Interviewer: The target is a VapC family toxin from a type II toxin-antitoxin system of Nakamurella aerolata: MVYLIGGAHPNRQRSQIVLDELVLADTPLATDAEVFQEILHRYGAIDRPDAVQPAFATLEGLVDEVFPIGMTEVRAAKNMMVEGRRVGARAALHVASMRTNDVHRIFTFDRGFDRFLDLDRIA

The starting binder is a nanobody, numbered sequentially along its chain: QVQLVESGGGLVQAGDSLRLACAASGITSSIRVMGWFRQAPGKEREYIARISMFFGGTYYADSVKGRYTISRDNAKNTAYLQMNSLKPEDTANYYCAARAKGQGKFSEGNAAYWGQGTQVTVSS

The two are predicted to dock like this:
Amino acid sequence: MVYLIGGAHPNRQRSQIVLDELVLADTPLATDAEVFQEILHRYGAIDRPDAVQPAFATLEGLVDEVFPIGMTEVRAAKNMMVEGRRVGARAALHVASMRTNDVHRIFTFDRGFDRFLDLDRIA
Amino acid sequence: QVQLVESGGGLVQAGDSLRLACAASGITSSIRVMGWFRQAPGKEREYIARISMFFGGTYYADSVKGRYTISRDNAKNTAYLQMNSLKPEDTANYYCAARAKGQGKFSEGNAAYWGQGTQVTVSS
Repeated sequence: MVYLIGGAHPNRQRSQIVLDELVLADTPLATDAEVFQEILHRYGAIDRPDAVQPAFATLEGLVDEVFPIGMTEVRAAKNMMVEGRRVGARAALHVASMRTNDVHRIFTFDRGFDRFLDLDRIA
Repeated sequence: QVQLVESGGGLVQAGDSLRLACAASGITSSIRVMGWFRQAPGKEREYIARISMFFGGTYYADSVKGRYTISRDNAKNTAYLQMNSLKPEDTANYYCAARAKGQGKFSEGNAAYWGQGTQVTVSS
């Protein structure tokens, strides 16, 4: 199973190539509810609420699983931020969700995930 | 749950072009890939092309690369195979195929849905 986060922009040519390869191999794909909140925030911030529904539809059609974000994940993310240096809140939430759901592979161009030794970054 | 219907086959001369269409109906939102196979008389079925239903990534067999183009029209739930510079060895029954989510890697033995086929005959 490969985890998808907001760092993998669907319209970037390289992202599309990798995502098509994962789909064609029938690799199970997952994401979490925080990715959908990031979509809401992004399109709200640029005054493009019309883009929210297409973005939701694309991501929902692409993934097999959307994991919930609850206080278990939020507390784990908090601990990562307090104990680690330069760990961002969104990255910490995604890592916490991956650990809760025993997912170890992630597709992202963000090399910041390389610091988590229990994760395998695909790019 | 998904039905595939091919059209556009026929008899043409070497060097001519044809455009095949494959119309999908039923539960089409689950389709991840559509593709084309062909089978000439007395030969095994050949995987010749496919297209991703998400971002349009394509594959072509070496035997048709540069001459065939696969495309899709999401509004019509239809995939197309444009075949140019046809040769007598392209004579075959052409089959549309599709694979849905959770049905494994798209391959010759793993297509979940098949059309009935459309005959293409290229005379010299």

Where do they meet?

Designer: The structures and binding effects here are all computed, not measured in a laboratory. The site includes the target's helical Gln16, Leu19, Asp20, Val23, Leu24 and Glu60 to Leu62, with Asp26, Val63 and Asp64 in loops. The nanobody reaches it with all three CDR loops. Our reference is the best design so far, initially this one.

Interviewer: What happens to binding with R32Y/S52K?

Designer: It probably deteriorates sharply, and no reliable pose emerges. In the reference, Arg32 in CDR1 forms a salt bridge with the target's Asp64, while Ser52 in CDR2 hydrogen-bonds to the target's Asp20. Tyrosine lacks the charge and lysine may be too long, but their effects can't be separated.

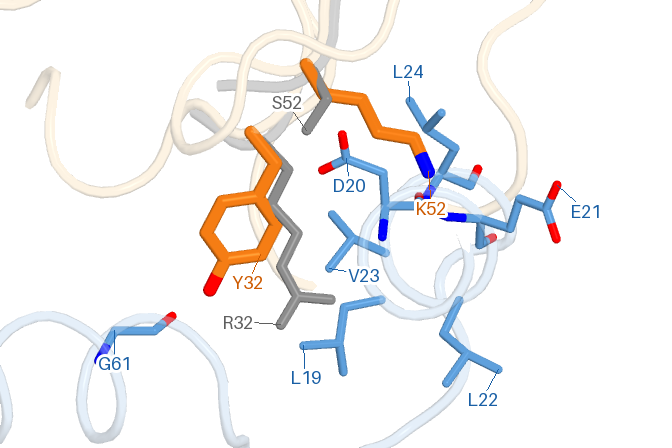
R32Y/S52K overlaid on the reference pose near the target's Asp20, Val23 and Leu24, with old side chains gray, new ones orange and target residues blue. In every panel, a dashed line is a polar contact in that particular model; a bond that most other predictions lack is treated as absent in the text.

Interviewer: Does F55Q/K101Y bind less well than the reference?

Designer: Yes, far less well in the prediction, with its placement uncertain. Phe55 in CDR2 normally rests against the target's Pro10, Gln16, Leu19 and Asp20, and Lys101 in CDR3 lies against its Asp64. Losing either the greasy ring or the charge could matter.

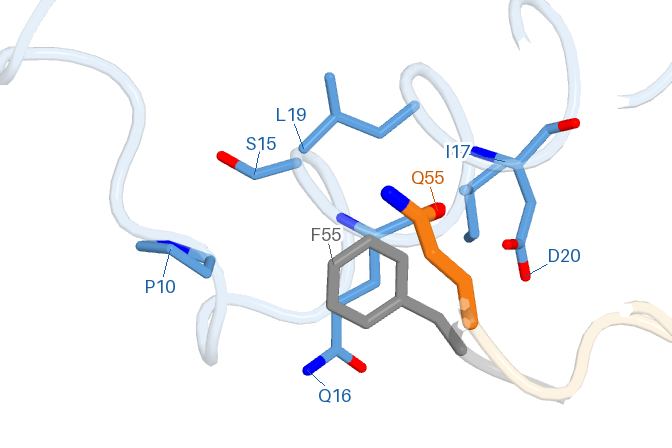
F55Q overlaid on the reference pose, near the target's Pro10, Gln16, Leu19 and Asp20.

Interviewer: What consequence does R50K/S52N have?

Designer: Predicted binding becomes much weaker, without a trustworthy pose. Arg50 and Ser52, both in CDR2, touch the target's Leu24 in the reference. The pair preserves charge and polarity, so shape may be the problem.

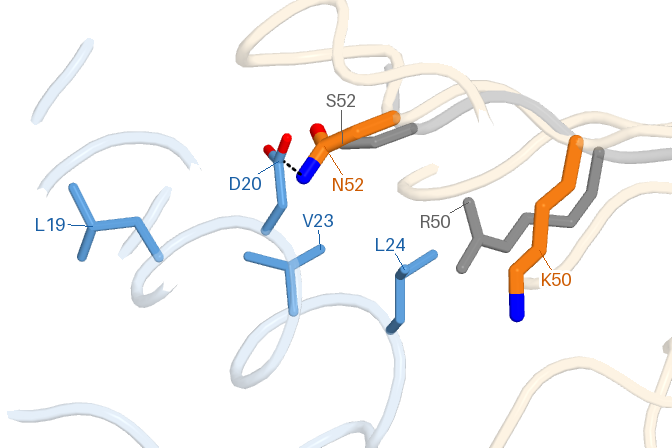
R50K/S52N beside the target's Asp20, Val23 and Leu24.

Interviewer: Can I order R32I/F54W without losing binding?

Designer: Predicted binding holds about steady, though the reference stays. Ile32 still touches the target's Val23 but gives up the salt bridge. Trp54 in CDR2 covers the target's Val23, Gly61 and Leu62, as phenylalanine does. So the bridge seems dispensable, at least in this pairing.

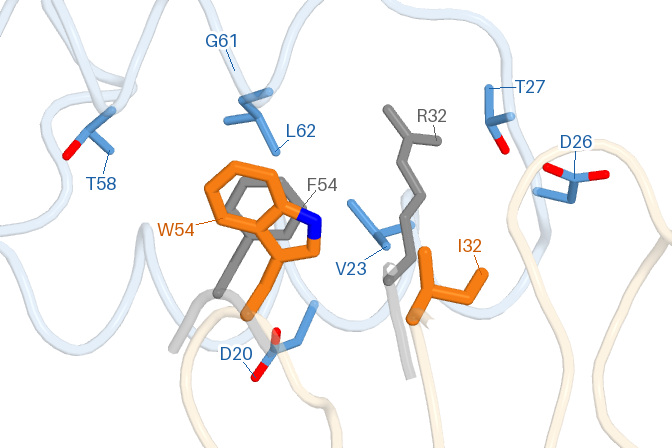
R32I/F54W near the target's Val23, Gly61 and Leu62.

Interviewer: What happens with N110E?

Designer: Binding probably improves, and this becomes the reference. Neither residue at this CDR3 position makes lasting contact, so the effect appears indirect. The binder's Arg32, Arg50 and Lys101 gain hydrogen bonds to the target backbone at Val63, Leu24 and Glu60 respectively, while binder residues 102 to 104 lose theirs to Asp26.

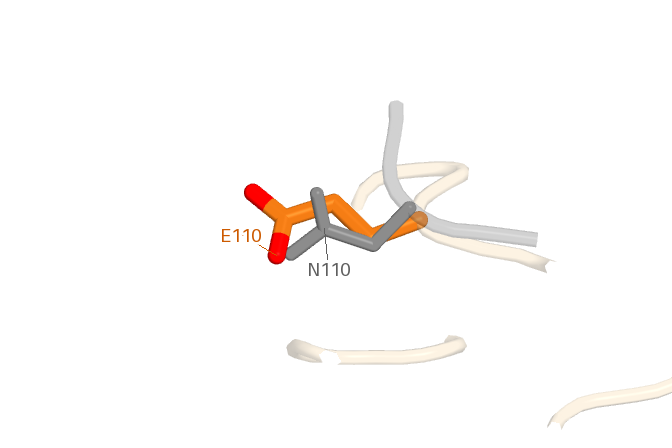
N110E, with the old binder overlaid on the new pose and no target residue close enough to draw.

Interviewer: Does R50F/G57Y bind less well?

Designer: Yes, it is predicted to. Phe50 loses arginine's hydrogen bond and packing with the target's Leu24. Tyr57 in CDR2 lies against the target's Gln16, Ile17 and Asp20, but lacks glycine's backbone bond to Asp20. The binder shifts and Arg32 loses its polar contacts, which new bonds elsewhere apparently don't offset.

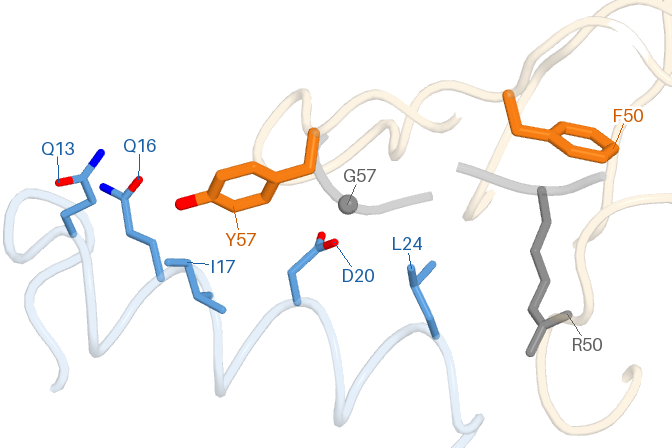
R50F/G57Y near the target's Gln16, Ile17, Asp20 and Leu24.

Interviewer: What consequence does F55L have?

Designer: Computed binding becomes much weaker, and no dependable pose remains. Leucine is hydrophobic too, so this lone substitution suggests that the patch around the target's Gln16 and Leu19 needs phenylalanine's broad, flat ring.

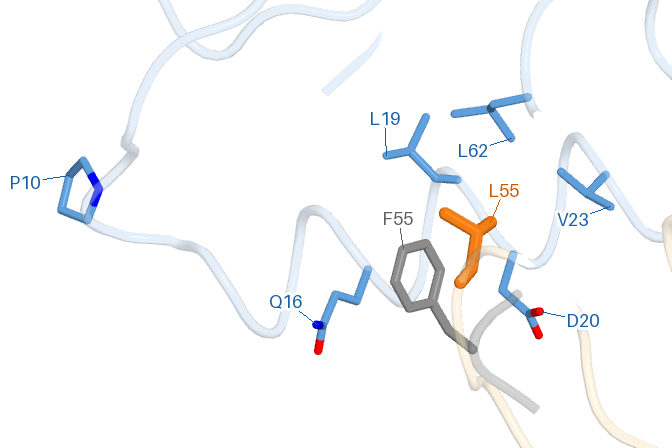
F55L near the target's Pro10, Gln16, Leu19 and Asp20.

Interviewer: Can I order S52K/F54Y without worry?

Designer: No, binding likely drops steeply, and the pose is unresolved. Tyrosine adds only a hydroxyl to the ring against the target's Val23 and Leu62. I suspect lysine crowds serine's spot beside Asp20, though the pair doesn't prove it.

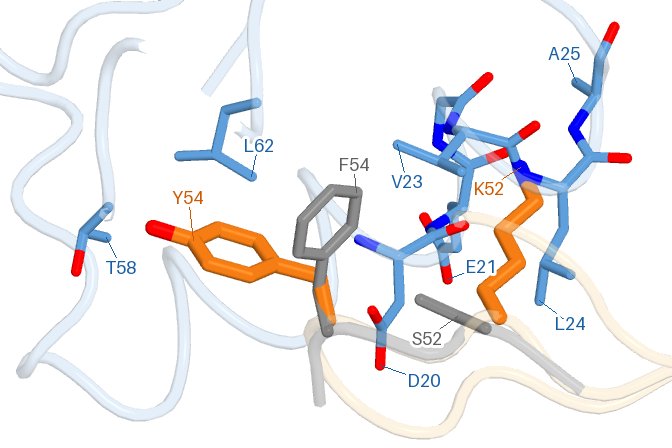
S52K/F54Y overlaid on the reference pose, near the target's Asp20, Val23, Leu24 and Leu62.

Interviewer: What happens with F55S/K105R?

Designer: Binding probably deteriorates severely, with no convincing placement. Arginine keeps the charge of Lys105, which sits in CDR3 against the target's Asp26. Serine removes the ring at 55, making it the likelier cause.

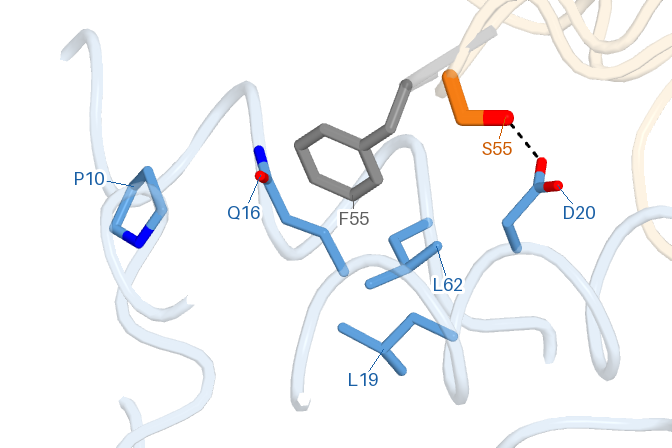
F55S near the target's Gln16, Leu19 and Asp20.

Interviewer: Does R32M/R50Y bind less well?

Designer: Yes, much less well by prediction. Met32 and Tyr50 touch the target's Val23 and Leu24 respectively, but the arginines' backbone hydrogen bonds and the Asp64 salt bridge disappear. CDR3 contacts also rearrange. Removing both positive charges may be too costly on this acidic site.

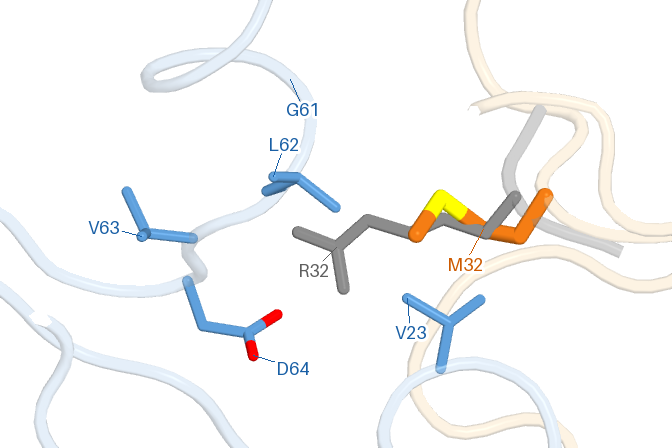
R32M near the target's Val23 and Gly61 to Asp64.

Interviewer: What consequence does A100L/E108P have?

Designer: Predicted binding becomes stronger, so both carry forward with N110E. Neither CDR3 position holds a steady target contact, before or after. The binder's Arg50 gains a salt bridge to the target's Asp26, while Arg32 loses its bridge to Asp64. Proline might stiffen the loop, but the contacts don't settle the cause.

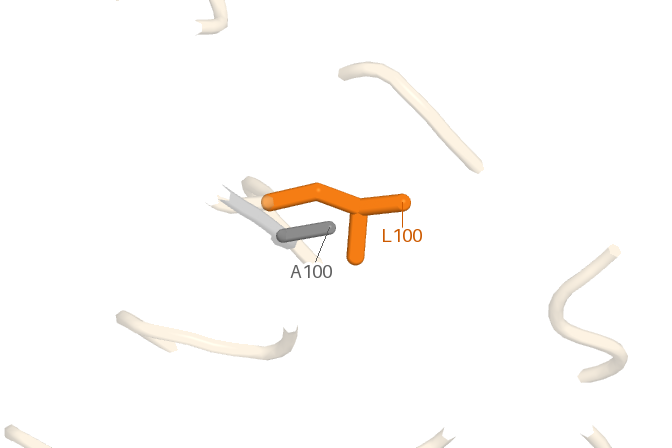
A100L, with no target residue close enough to draw.

Interviewer: Is S52D safe to order?

Designer: No, binding likely falls a long way, and the pose becomes unreliable. Serine's hydroxyl bonds to the target's Asp20 and tucks against Leu24. Aspartate is larger and would put like charges together, a plausible double penalty.

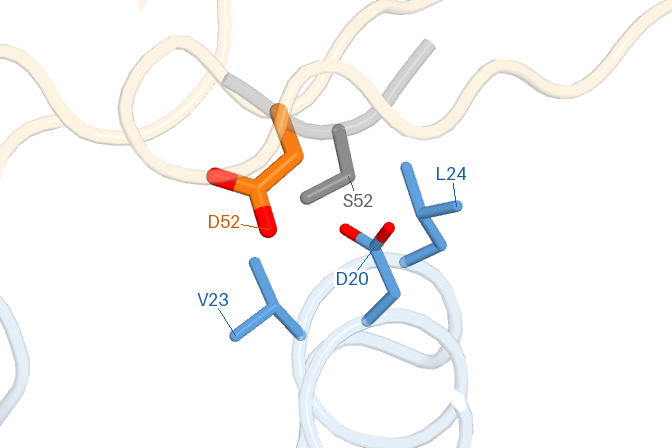
S52D beside the target's Asp20, Val23 and Leu24.

Interviewer: What happens with M53I?

Designer: Binding probably stays level, and the reference keeps methionine. Neither side chain at this CDR2 position engages the target consistently. The binder's Arg32 regains its bridge to the target's Asp64 and loses contact with Val23, with no clear net benefit.

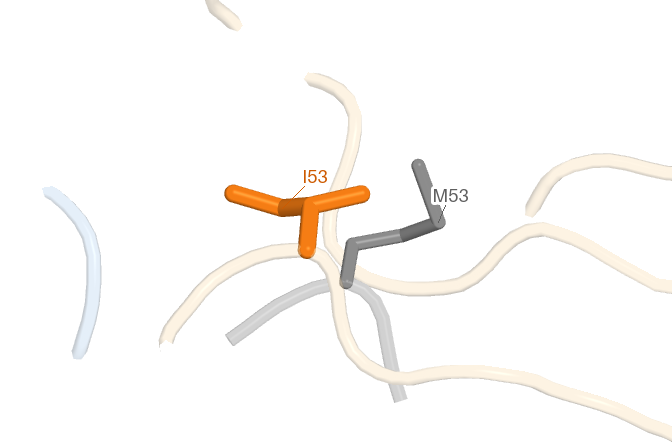
M53I, with no target residue near enough to show.

Interviewer: Does S52G/F55W bind less well?

Designer: Yes, predicted binding is far poorer, with no credible pose. Glycine removes the hydroxyl that bonds to the target's Asp20, and tryptophan may not fit phenylalanine's place against Leu19. Either could be responsible.

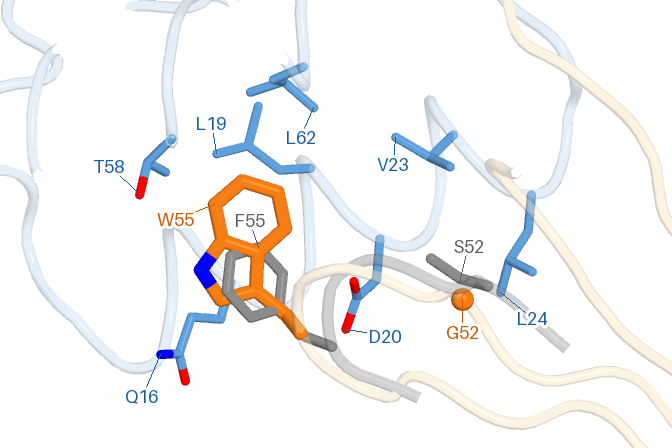
S52G/F55W near the target's Gln16, Leu19, Asp20 and Leu24.

Interviewer: What consequence does F54A/A111L have?

Designer: Modelled binding becomes stronger, and both join the reference. Phe54 packs against the target's Val23 and Leu62, whereas alanine only grazes them and Asp20. Position 111 in CDR3 has no stable contact either way. The binder's Ser52 now reaches Val23 and Arg32 bonds to the Glu60 backbone, although Phe55 leaves Pro10. The ring at 54 seems unnecessary, but neither substitution can take sole credit.

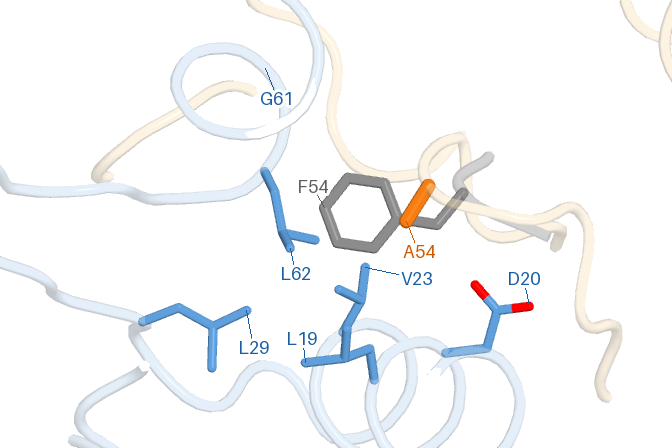
F54A near the target's Asp20, Val23 and Leu62.

Interviewer: Can I order F55L on this reference?

Designer: Expect a large loss of binding, again with an uncertain pose. Phe55 still lies on the target's Gln16, Leu19 and Asp20, and leucine apparently can't stand in here either.

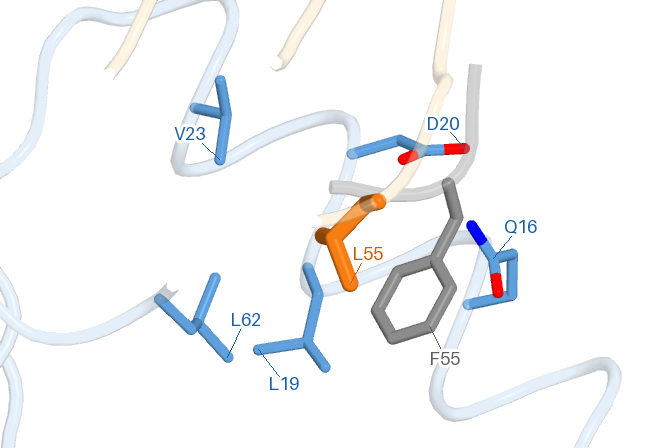
F55L beside the target's Gln16, Leu19 and Asp20.

Interviewer: What happens with F55L/K101Y?

Designer: Binding probably deteriorates greatly, leaving no clear pose. Tyrosine replaces the lysine against the target's Asp64 and offers no rescue. F55L alone is enough for such a loss, so this says little about position 101.

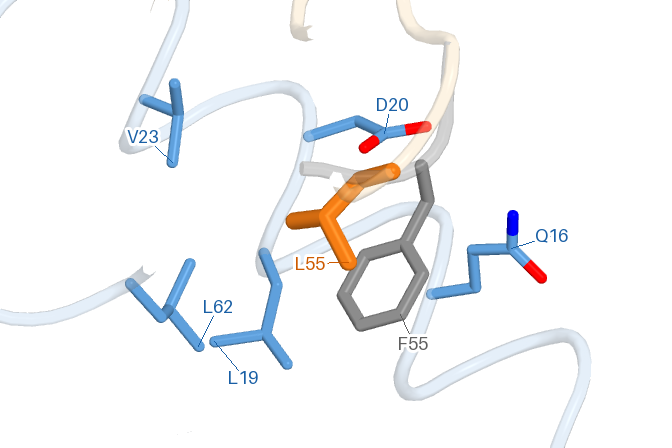
F55L near the target's Leu19, Asp20, Val23 and Leu62.

Interviewer: Does F55I bind less well?

Designer: Yes, far less well as computed, and its position can't be trusted. Branched isoleucine presumably can't reproduce the ring's fit against the target's Gln16, Leu19 and Asp20.

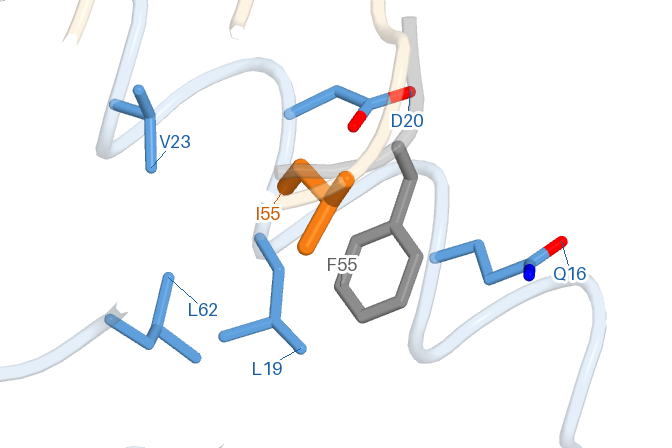
F55I beside the target's Gln16, Leu19 and Asp20.

Interviewer: Which design is best overall?

Designer: The one carrying F54A/A100L/E108P/N110E/A111L, predicted to bind far better than the start, with a confidently modelled interface: QVQLVESGGGLVQAGDSLRLACAASGITSSIRVMGWFRQAPGKEREYIARISMAFGGTYYADSVKGRYTISRDNAKNTAYLQMNSLKPEDTANYYCAARLKGQGKFSPGELAYWGQGTQVTVSS

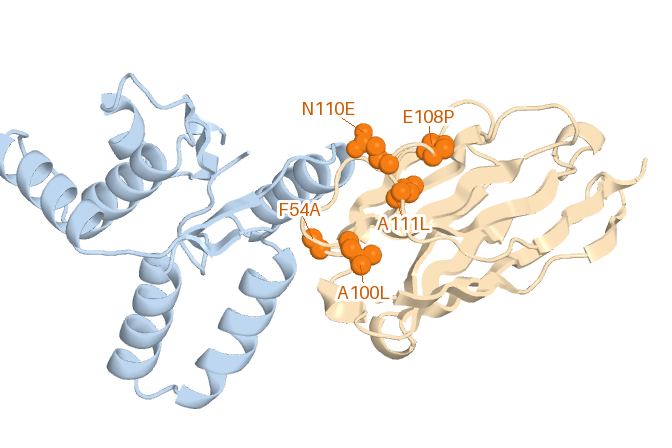
The final complex, with the target pale blue, the binder pale orange and side chains that differ from the start as orange spheres.

Interviewer: What does this target want from a binder?

Designer: The predictions favor a precise CDR2 fit against the helix bearing the target's Asp20. That means phenylalanine at binder position 55, a small hydroxyl-bearing serine at 52, and backbone hydrogen bonds to Asp20 from Phe55, Gly56 and Gly57.

Around that core, they favor positive side chains facing the target's acidic loops: Arg50, Arg99 and Lys105 at Asp26, and Arg32 and Lys101 at Asp64. Arg32 appears replaceable in some company, and position 54 can be small. Every improved design includes CDR3 substitutions that make no steady contact themselves, so such positions are worth exploring.

The predictions argue against replacing Phe55, even with another hydrophobic residue, against changing Ser52, particularly to an acid, and against removing Arg32 and Arg50 together.